# Fitting a minibinder to an MmcQ/YjbR family protein

How can a small helical protein satisfy a surface that mixes aromatic rings with positive charges? The rings call for nonpolar cover, while the lysines and arginines among them need water or polar partners. This is the problem posed by a site on an MmcQ/YjbR family DNA-binding protein from Alphaproteobacteria.

Target sequence: MIRATVNAICKSMPSAELTDPWGGGHDTWKIGGKMFASIGSMGGGVAVKCATVQDALHLEDMFGWPRAPYFHRSWVFVPLDTDEAELRHRIEISLAIIRASLTAKLRGTLESNPPQ

Starting minibinder, 93 residues: SREQIEELRRLTEIAMGEDGDDDDAFELFSGMAEAAASPELRRLFDEAALIFNRGTERLEELGTPDLALIRRIKAAMRPVIERFIAEFARELQ

Structure prediction before any mutation:
């Protein structure tokens, strides 16, 4: 039910693709092959990216949303019972950040693999 | 399944490659965590995570990017991750 709310938000995002290679209860949402939201990962809740490590620290400080432990410092786990509008807001932010990173990487891919 | 093994291999090459970033690493570790059903898989996952944690702590202490340190961290993590994948494949058989 609460998981379904997060999945409905992610599904509504342009170009969003759902993958679940791990067999149920673990939904990974991607844009351009890169993850922007994940349910059922290590920390529980929905994992979403923040613009900076400091932003993630701020959210943890303000709302008690745990940052990903020690090796995913700009990601936070948003509880699934968080208000739907806030869930949508944080997912939209994460999508925008990950989508922008795709644009930066596309040029490098084209230059390193020229047309034949 | 074979798809899961191939997915872990794909994620490893992305995350441990020259252009892999911490978001790519997060996706890889998330996949390994989901696959780590056995104590041996969990041990290998924890070992890789420890290497990554200590490496990122060192990078933060330096305060600026250090490409040589990043490469060394990836080089240390890769064989542990490959052992994880090999063990995962073995346990599926």
């Amino acid at each position: 039910m609460i998981r379904a709310t997060v999945n409905a938000i992610c599904k509504s995002m342009p170009s969003a693709e759902l993958t679940d290679p791990w067999g149920g209860g673990h939904d990974t949402w991607k844009i351009g092959g890169k993850m922007f939201a994940s349910i059922g990962s290590m920390g529980g809740g929905v994992a979403v990216k923040c613009a900076t490590v400091q932003d993630a620290l701020h959210l943890e400080d303000m709302f008690g949303w745990p940052r990903a432990p020690y090796f995913h410092r700009s990601w936070v786990f948003v509880p699934l019972d968080t208000d739907e509008a806030e869930l949508r807001h944080r997912i939209e932010i994460s999508l925008a950040i990950i989508r922008a990173s795709l644009t930066a990487k596309l040029r490098g891919t084209l230059e390193s693999n020229p047309p034949q | 399944s074979r798809e899961q093994i191939e997915e872990l291999r794909r994620l490893t090459e992305i995350a441990m490659g020259e252009d892999g970033d911490d978001d790519d690493a997060f996706e890889l570790f998330s996949g390994m965590a989901e696959a780590a059903a056995s104590p041996e898989l969990r041990r290998l996952f924890d070992e890789a995570a420890l290497i990554f944690n200590r490496g990122t702590e060192r990078l933060e202490e330096l305060g600026t990017p250090d490409l040589a340190l990043i490469r060394r961290i990836k080089a240390a993590m890769r064989p542990v991750i490959e052992r994880f994948i090999a063990e995962f494949a073995r346990e599926l058989q």

Every structure and outcome here is a computed prediction, not a measurement. Each round mutates the template, meaning the best binder so far, and is judged against it.

## Round 1

Does Asp24Pro+Phe52Asp reduce the binder's affinity? Yes, predicted affinity falls sharply, and the template stays.

Binder Asp24 forms salt bridges with target Lys34 and Lys105, and binder Phe52 rests against target Phe71. The variant cannot be placed reliably. Proline removes a charge and may distort helix 2, while aspartate is a poor partner for an aromatic face.

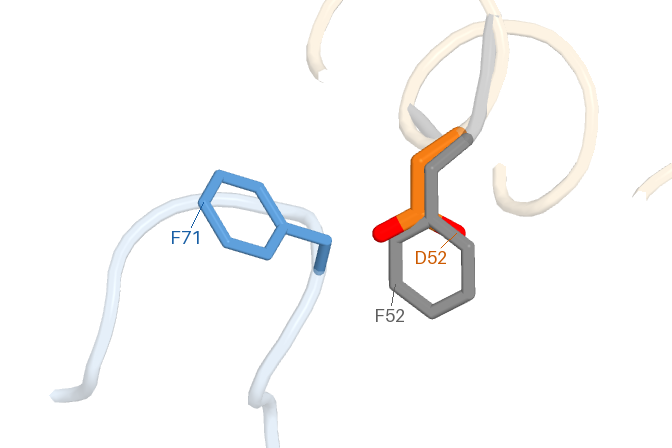
Phe52Asp near target Phe71, overlaid on the template's pose, with the old side chain gray, the new one orange and the target blue. Throughout, dashed lines are the polar contacts of just the one model drawn; the text goes by what most predictions agree on, which may be fewer bonds.

## Round 2

Compared with the template, does Phe29Trp+Gly31Ile improve binding? No, predicted binding is on a par, so neither mutation is kept.

Binder Gly31 only grazes target Trp22, whereas isoleucine lies against both Trp22 and His26. At binder position 29, tryptophan keeps target Phe71 but loses His72. The gain and loss may cancel.

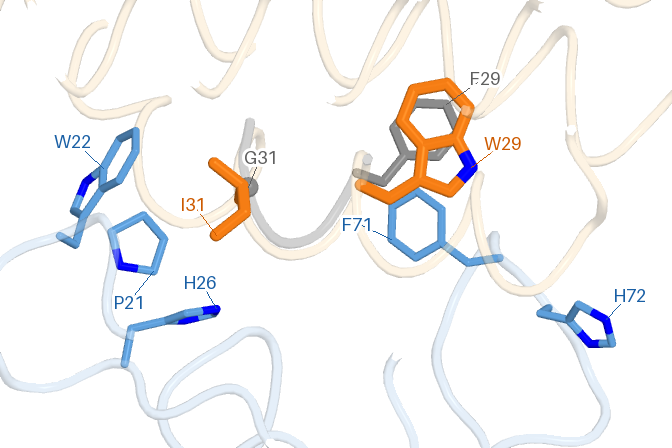
Phe29Trp+Gly31Ile with target Trp22, His26, Phe71 and His72.

## Round 3

If only improvements are worth keeping, does Glu7Asp+Asp22His qualify? It does not; predicted binding goes down.

Binder Glu7 and Asp22 merely brush target Lys30 and His72, respectively, and the variant has no dependable pose. Such light contacts do not explain the decline.

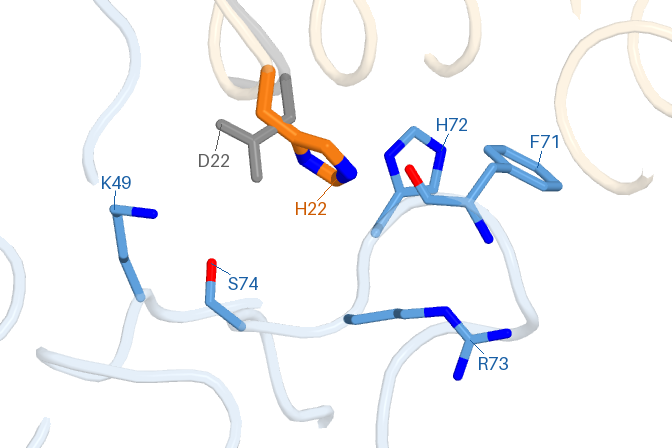
Asp22His overlaid on the template's pose, near target Lys49, His72 and Arg73.

## Round 4

How does Asp22Lys+Asp24Leu affect the bound state? The modelled complex is greatly destabilised, and the pair is dropped.

Leucine cannot reproduce binder Asp24's salt bridges to target Lys34 and Lys105, and the new lysine brings positive charge toward an already basic surface. Either could contribute, though no clear binding geometry emerges.

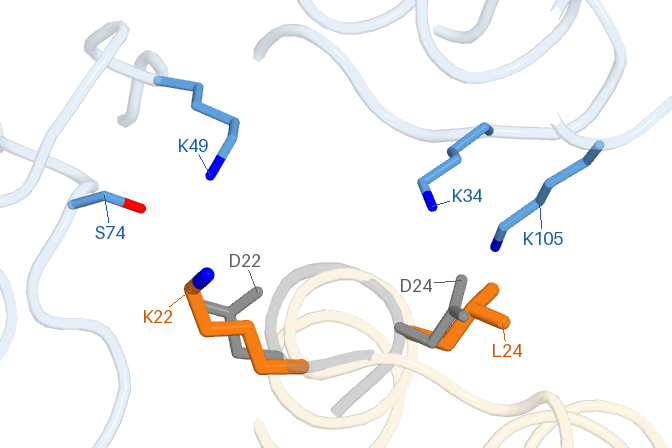
Asp22Lys+Asp24Leu overlaid on the template's pose, with target Lys34, Lys49 and Lys105.

## Round 5

True or false: Gln4Tyr+Asp21Ser makes the binder weaker? True, it is predicted to weaken, so the template stands.

Binder Gln4 lies against target Trp22, and Asp21, in a binder loop, pairs with target Lys34. The variant's placement is uncertain. Serine gives up the charge, and tyrosine may be too bulky.

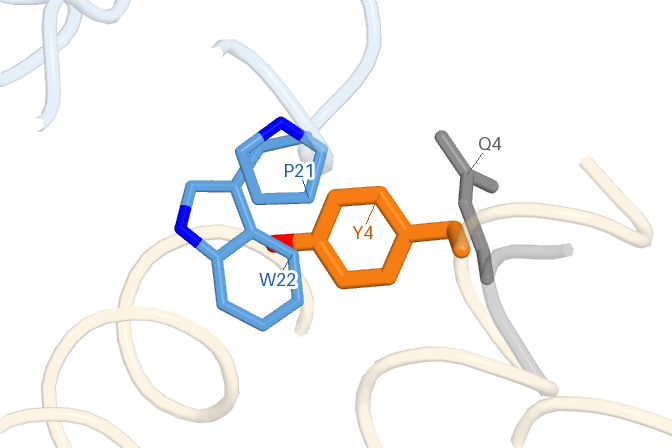
Gln4Tyr beside target Pro21 and Trp22.

## Round 6

Does Ala35Tyr+Phe45Tyr lower affinity? Yes, computed affinity drops steeply, and both are discarded.

Binder Ala35 sits against target Trp22, while binder Phe45 scarcely reaches target Met42. No trustworthy pose results. A large ring at 35 might crowd the tryptophan, or the hydroxyl at 45 might disturb the binder's own packing.

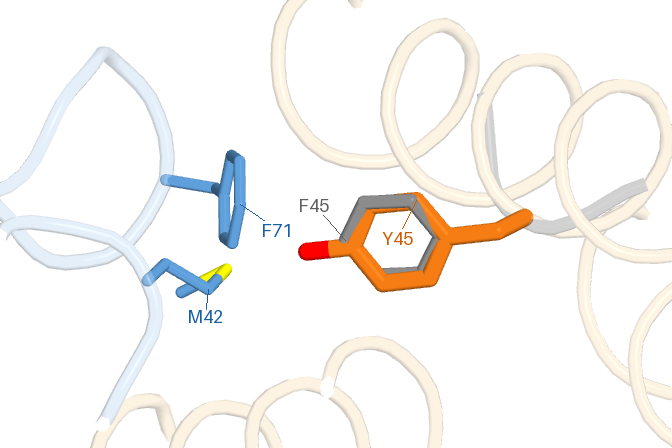
Phe45Tyr overlaid on the template's pose, near target Met42 and Phe71.

## Round 7

Does Glu7Asp+Phe29Leu bind better than the template? No, predicted binding declines severely, and the template remains.

Binder Phe29 contacts target Phe71 and His72, and leucine may be a poor substitute for its flat ring. However, the variant has no settled pose, and Glu7Asp, near target Lys30, also appears in round 3's loss, so the blame cannot be assigned.

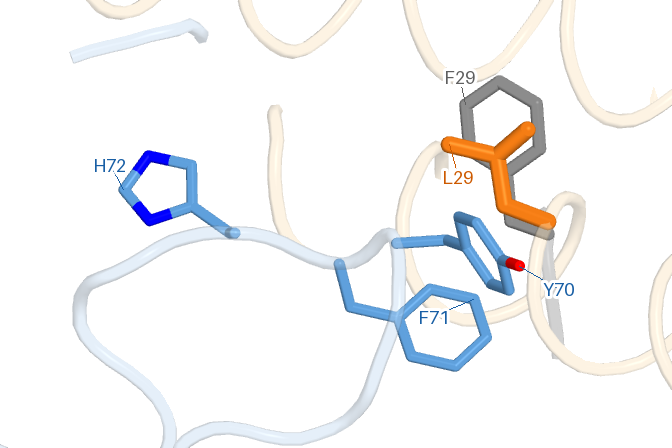
Phe29Leu with target Tyr70, Phe71 and His72.

## Round 8

With a budget only for improvements, does Leu8Glu+Phe26Tyr make the cut? It does not; expected binding falls a long way.

Binder Leu8 touches target Trp22, and binder Phe26 nestles among target Met35, Met42, Ala47, His72, Trp75 and Phe77. Both mutations bring polar groups into largely nonpolar surroundings, which may be why no convincing complex forms.

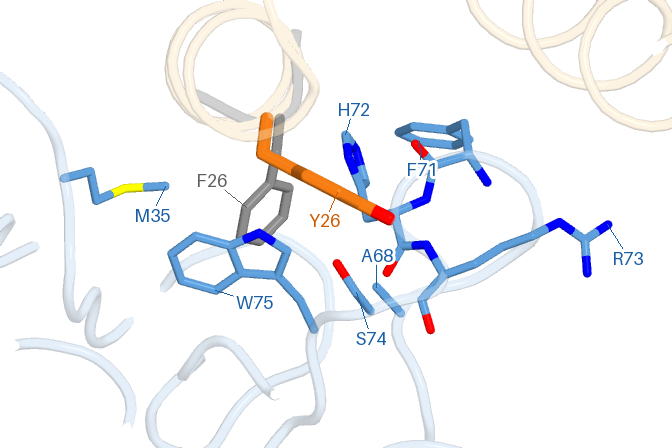
Phe26Tyr overlaid on the template's pose, among target Met35, His72 and Trp75.

## Round 9

What does Phe45Leu+Ala49Phe do to the bound state? Its predicted stability is about the same, so the template holds.

In binder helix 3, Leu45 meets target Tyr70, and Phe49 spans target Tyr70 and Phe71, where alanine reaches only Phe71. But the binder shifts: its Asp23 loses a hydrogen bond to target Trp75, and its Phe26 leaves target Met35, perhaps offsetting the gains.

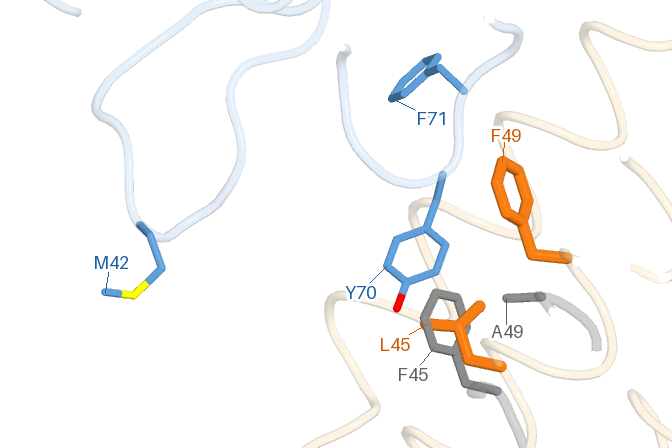
Phe45Leu+Ala49Phe with target Met42, Tyr70 and Phe71.

## Round 10

True or false: Ala35Leu+Phe45Leu weakens the binder? False, it is predicted to bind more strongly and becomes the template.

Binder Leu35 keeps alanine's contact with target Trp22. Binder Glu7 and Leu11 now join it, and binder Gln4 hydrogen-bonds to that tryptophan's backbone. Binder Leu45 has no lasting target contact, and some packing on target Met42 and Phe71 is lost. Better enclosure of the tryptophan plausibly explains the gain, although neither mutation is tested alone.

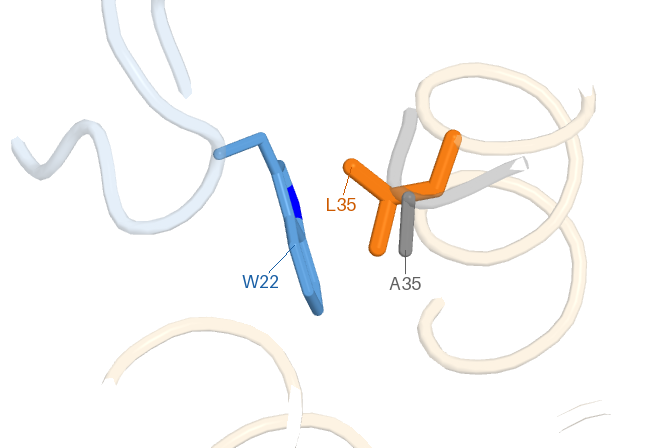
Ala35Leu beside target Trp22.

## Round 11

Does Ala49Phe+Asn53Asp reduce affinity? No, predicted affinity increases, and both mutations carry forward.

Neither position steadily touches the target in the template. Now binder Phe49 lies against target Tyr70 and Phe71, and binder Asp53 forms a salt bridge with target Arg67. Matching ring to ring and acid to base appears to outweigh contacts lost at binder Asp23 and Phe26.

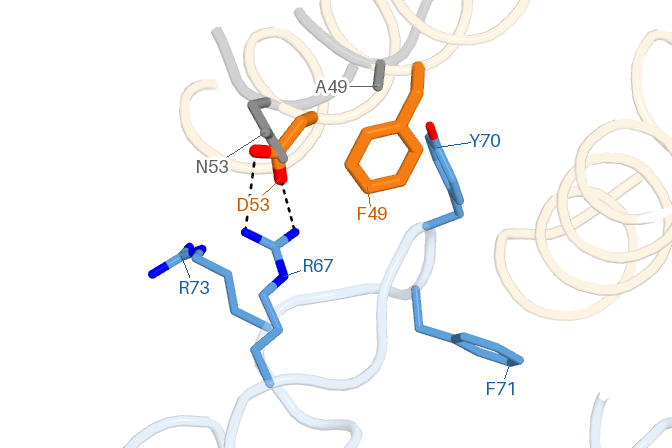
Ala49Phe+Asn53Asp with target Arg67, Tyr70, Phe71 and Arg73.

## Round 12

Relative to the template, does Phe49Met+Glu60His improve binding? No, modelled binding declines sharply, and neither is retained.

At binder position 49, methionine holds target Tyr70 but loses Phe71. At 60, histidine gives up glutamate's hydrogen bond to target His72 and salt bridge to Arg73. Binder Asp53 also parts from target Arg67, suggesting that helix 3 loosens its grip broadly.

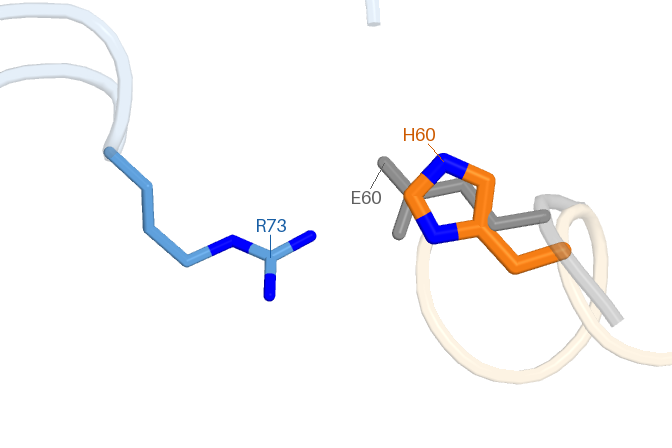
Glu60His near target Arg73, with the template overlaid on the variant's pose.

## Round 13

If only tighter binders advance, does Asp19Tyr+Phe26Ser qualify? It does; predicted binding rises greatly, making this the template.

Binder Phe26 contacts target Phe71, His72 and Trp75. Serine keeps Phe71 and hydrogen-bonds to the His72 backbone. Binder Asp22 now hydrogen-bonds to that histidine too, and binder Asp23 regains packing against target Lys49. In the binder's loop, position 19 loses a backbone hydrogen bond to target Lys105 and gains no steady partner. The small serine may let helix 2 seat better, but the tyrosine could contribute indirectly.

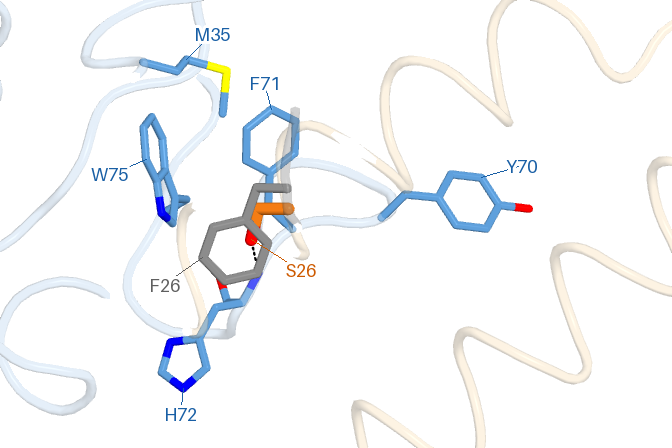
Phe26Ser with target Met35, Phe71, His72 and Trp75.

## Round 14

How does Phe49Tyr+Glu57Ala change the bound state? Its computed stability is essentially unaltered, and the template stays.

Binder Tyr49 retains target Tyr70 and Phe71, adding hydrogen bonds to target Arg67 and the Phe71 backbone. Alanine forfeits binder Glu57's salt bridge to target Arg73, possibly cancelling that benefit.

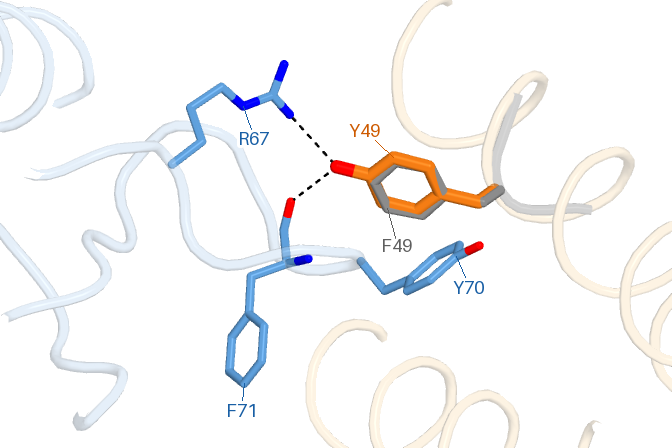
Phe49Tyr with target Arg67, Tyr70 and Phe71.

## Round 15

True or false: Glu27Gln+Glu60Asn gives a weaker binder? True, predicted binding weakens, and the pair is set aside.

Binder Gln27 still touches target Met35 but lacks glutamate's salt bridge to target Lys30. The shorter side chain at binder position 60 no longer reaches target Val53. Both lost charge and lost reach may matter.

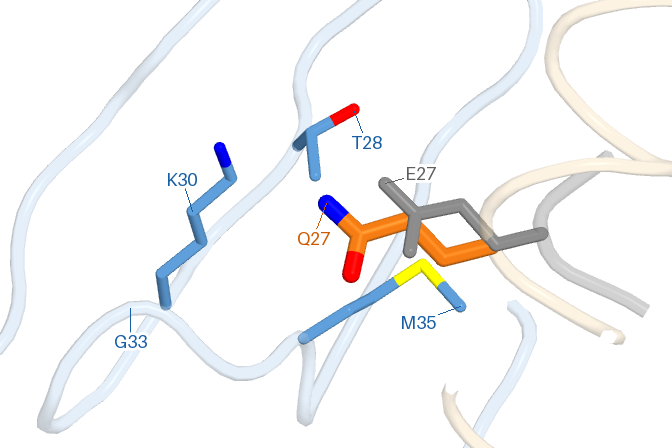
Glu27Gln near target Lys30 and Met35.

## Round 16

Does Asp22Asn+Leu45Pro cost affinity? Yes, predicted affinity falls heavily, leaving the template unchanged.

In the template, binder Asp22 hydrogen-bonds to target His72, and binder Leu45 leans on target Tyr70. The variant cannot be positioned with confidence. Proline probably disrupts helix 3, and neutralising the aspartate may add to the cost.

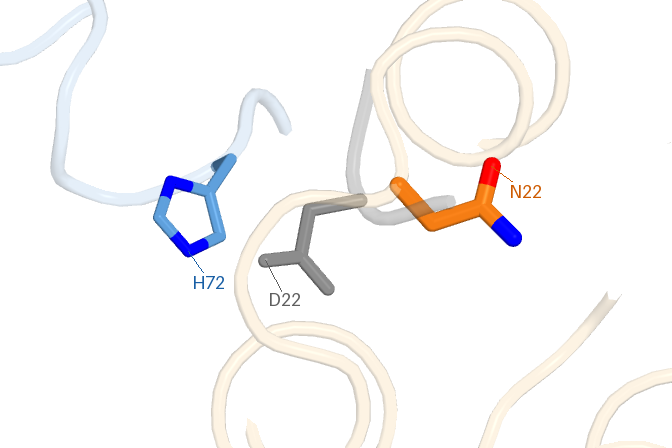
Asp22Asn beside target His72.

## What this target wants

The best design is that of round 13, carrying Asp19Tyr+Phe26Ser+Ala35Leu+Phe45Leu+Ala49Phe+Asn53Asp. It is predicted to bind far better than the start, with a confidently modelled interface.

Final sequence: SREQIEELRRLTEIAMGEYGDDDDASELFSGMAELAASPELRRLLDEAFLIFDRGTERLEELGTPDLALIRRIKAAMRPVIERFIAEFARELQ

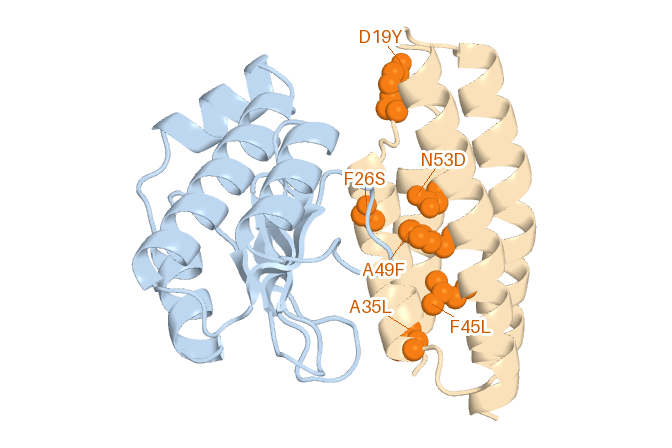
The final complex, with the target pale blue, the binder pale orange and side chains that differ from the start as orange spheres.

The predictions favor covering the target's aromatic patches. Binder Leu8, Leu11 and Leu35 surround target Trp22, helped by binder Gln4, Glu7 and Glu34. Binder Phe29 and Leu45 meet target Tyr70, while an aromatic ring at binder position 49 spans target Tyr70 and Phe71. Near target His72, the favored design has a small hydrogen-bonding serine at binder position 26 and aspartate at 22.

They also favor acids opposite the target's bases: binder Asp21 and Asp24 for target Lys34, binder Asp23 for target Lys49, binder Glu27 for target Lys30, and binder Asp53 and Glu57 for the target's Arg67 and Arg73 patch.

Because the mutations come in pairs, individual penalties remain inferences. Still, the predictions argue against stripping acids from helix 2 or the loop before it, replacing binder Glu60, putting proline in the helices, or placing a charge among the leucines around target Trp22.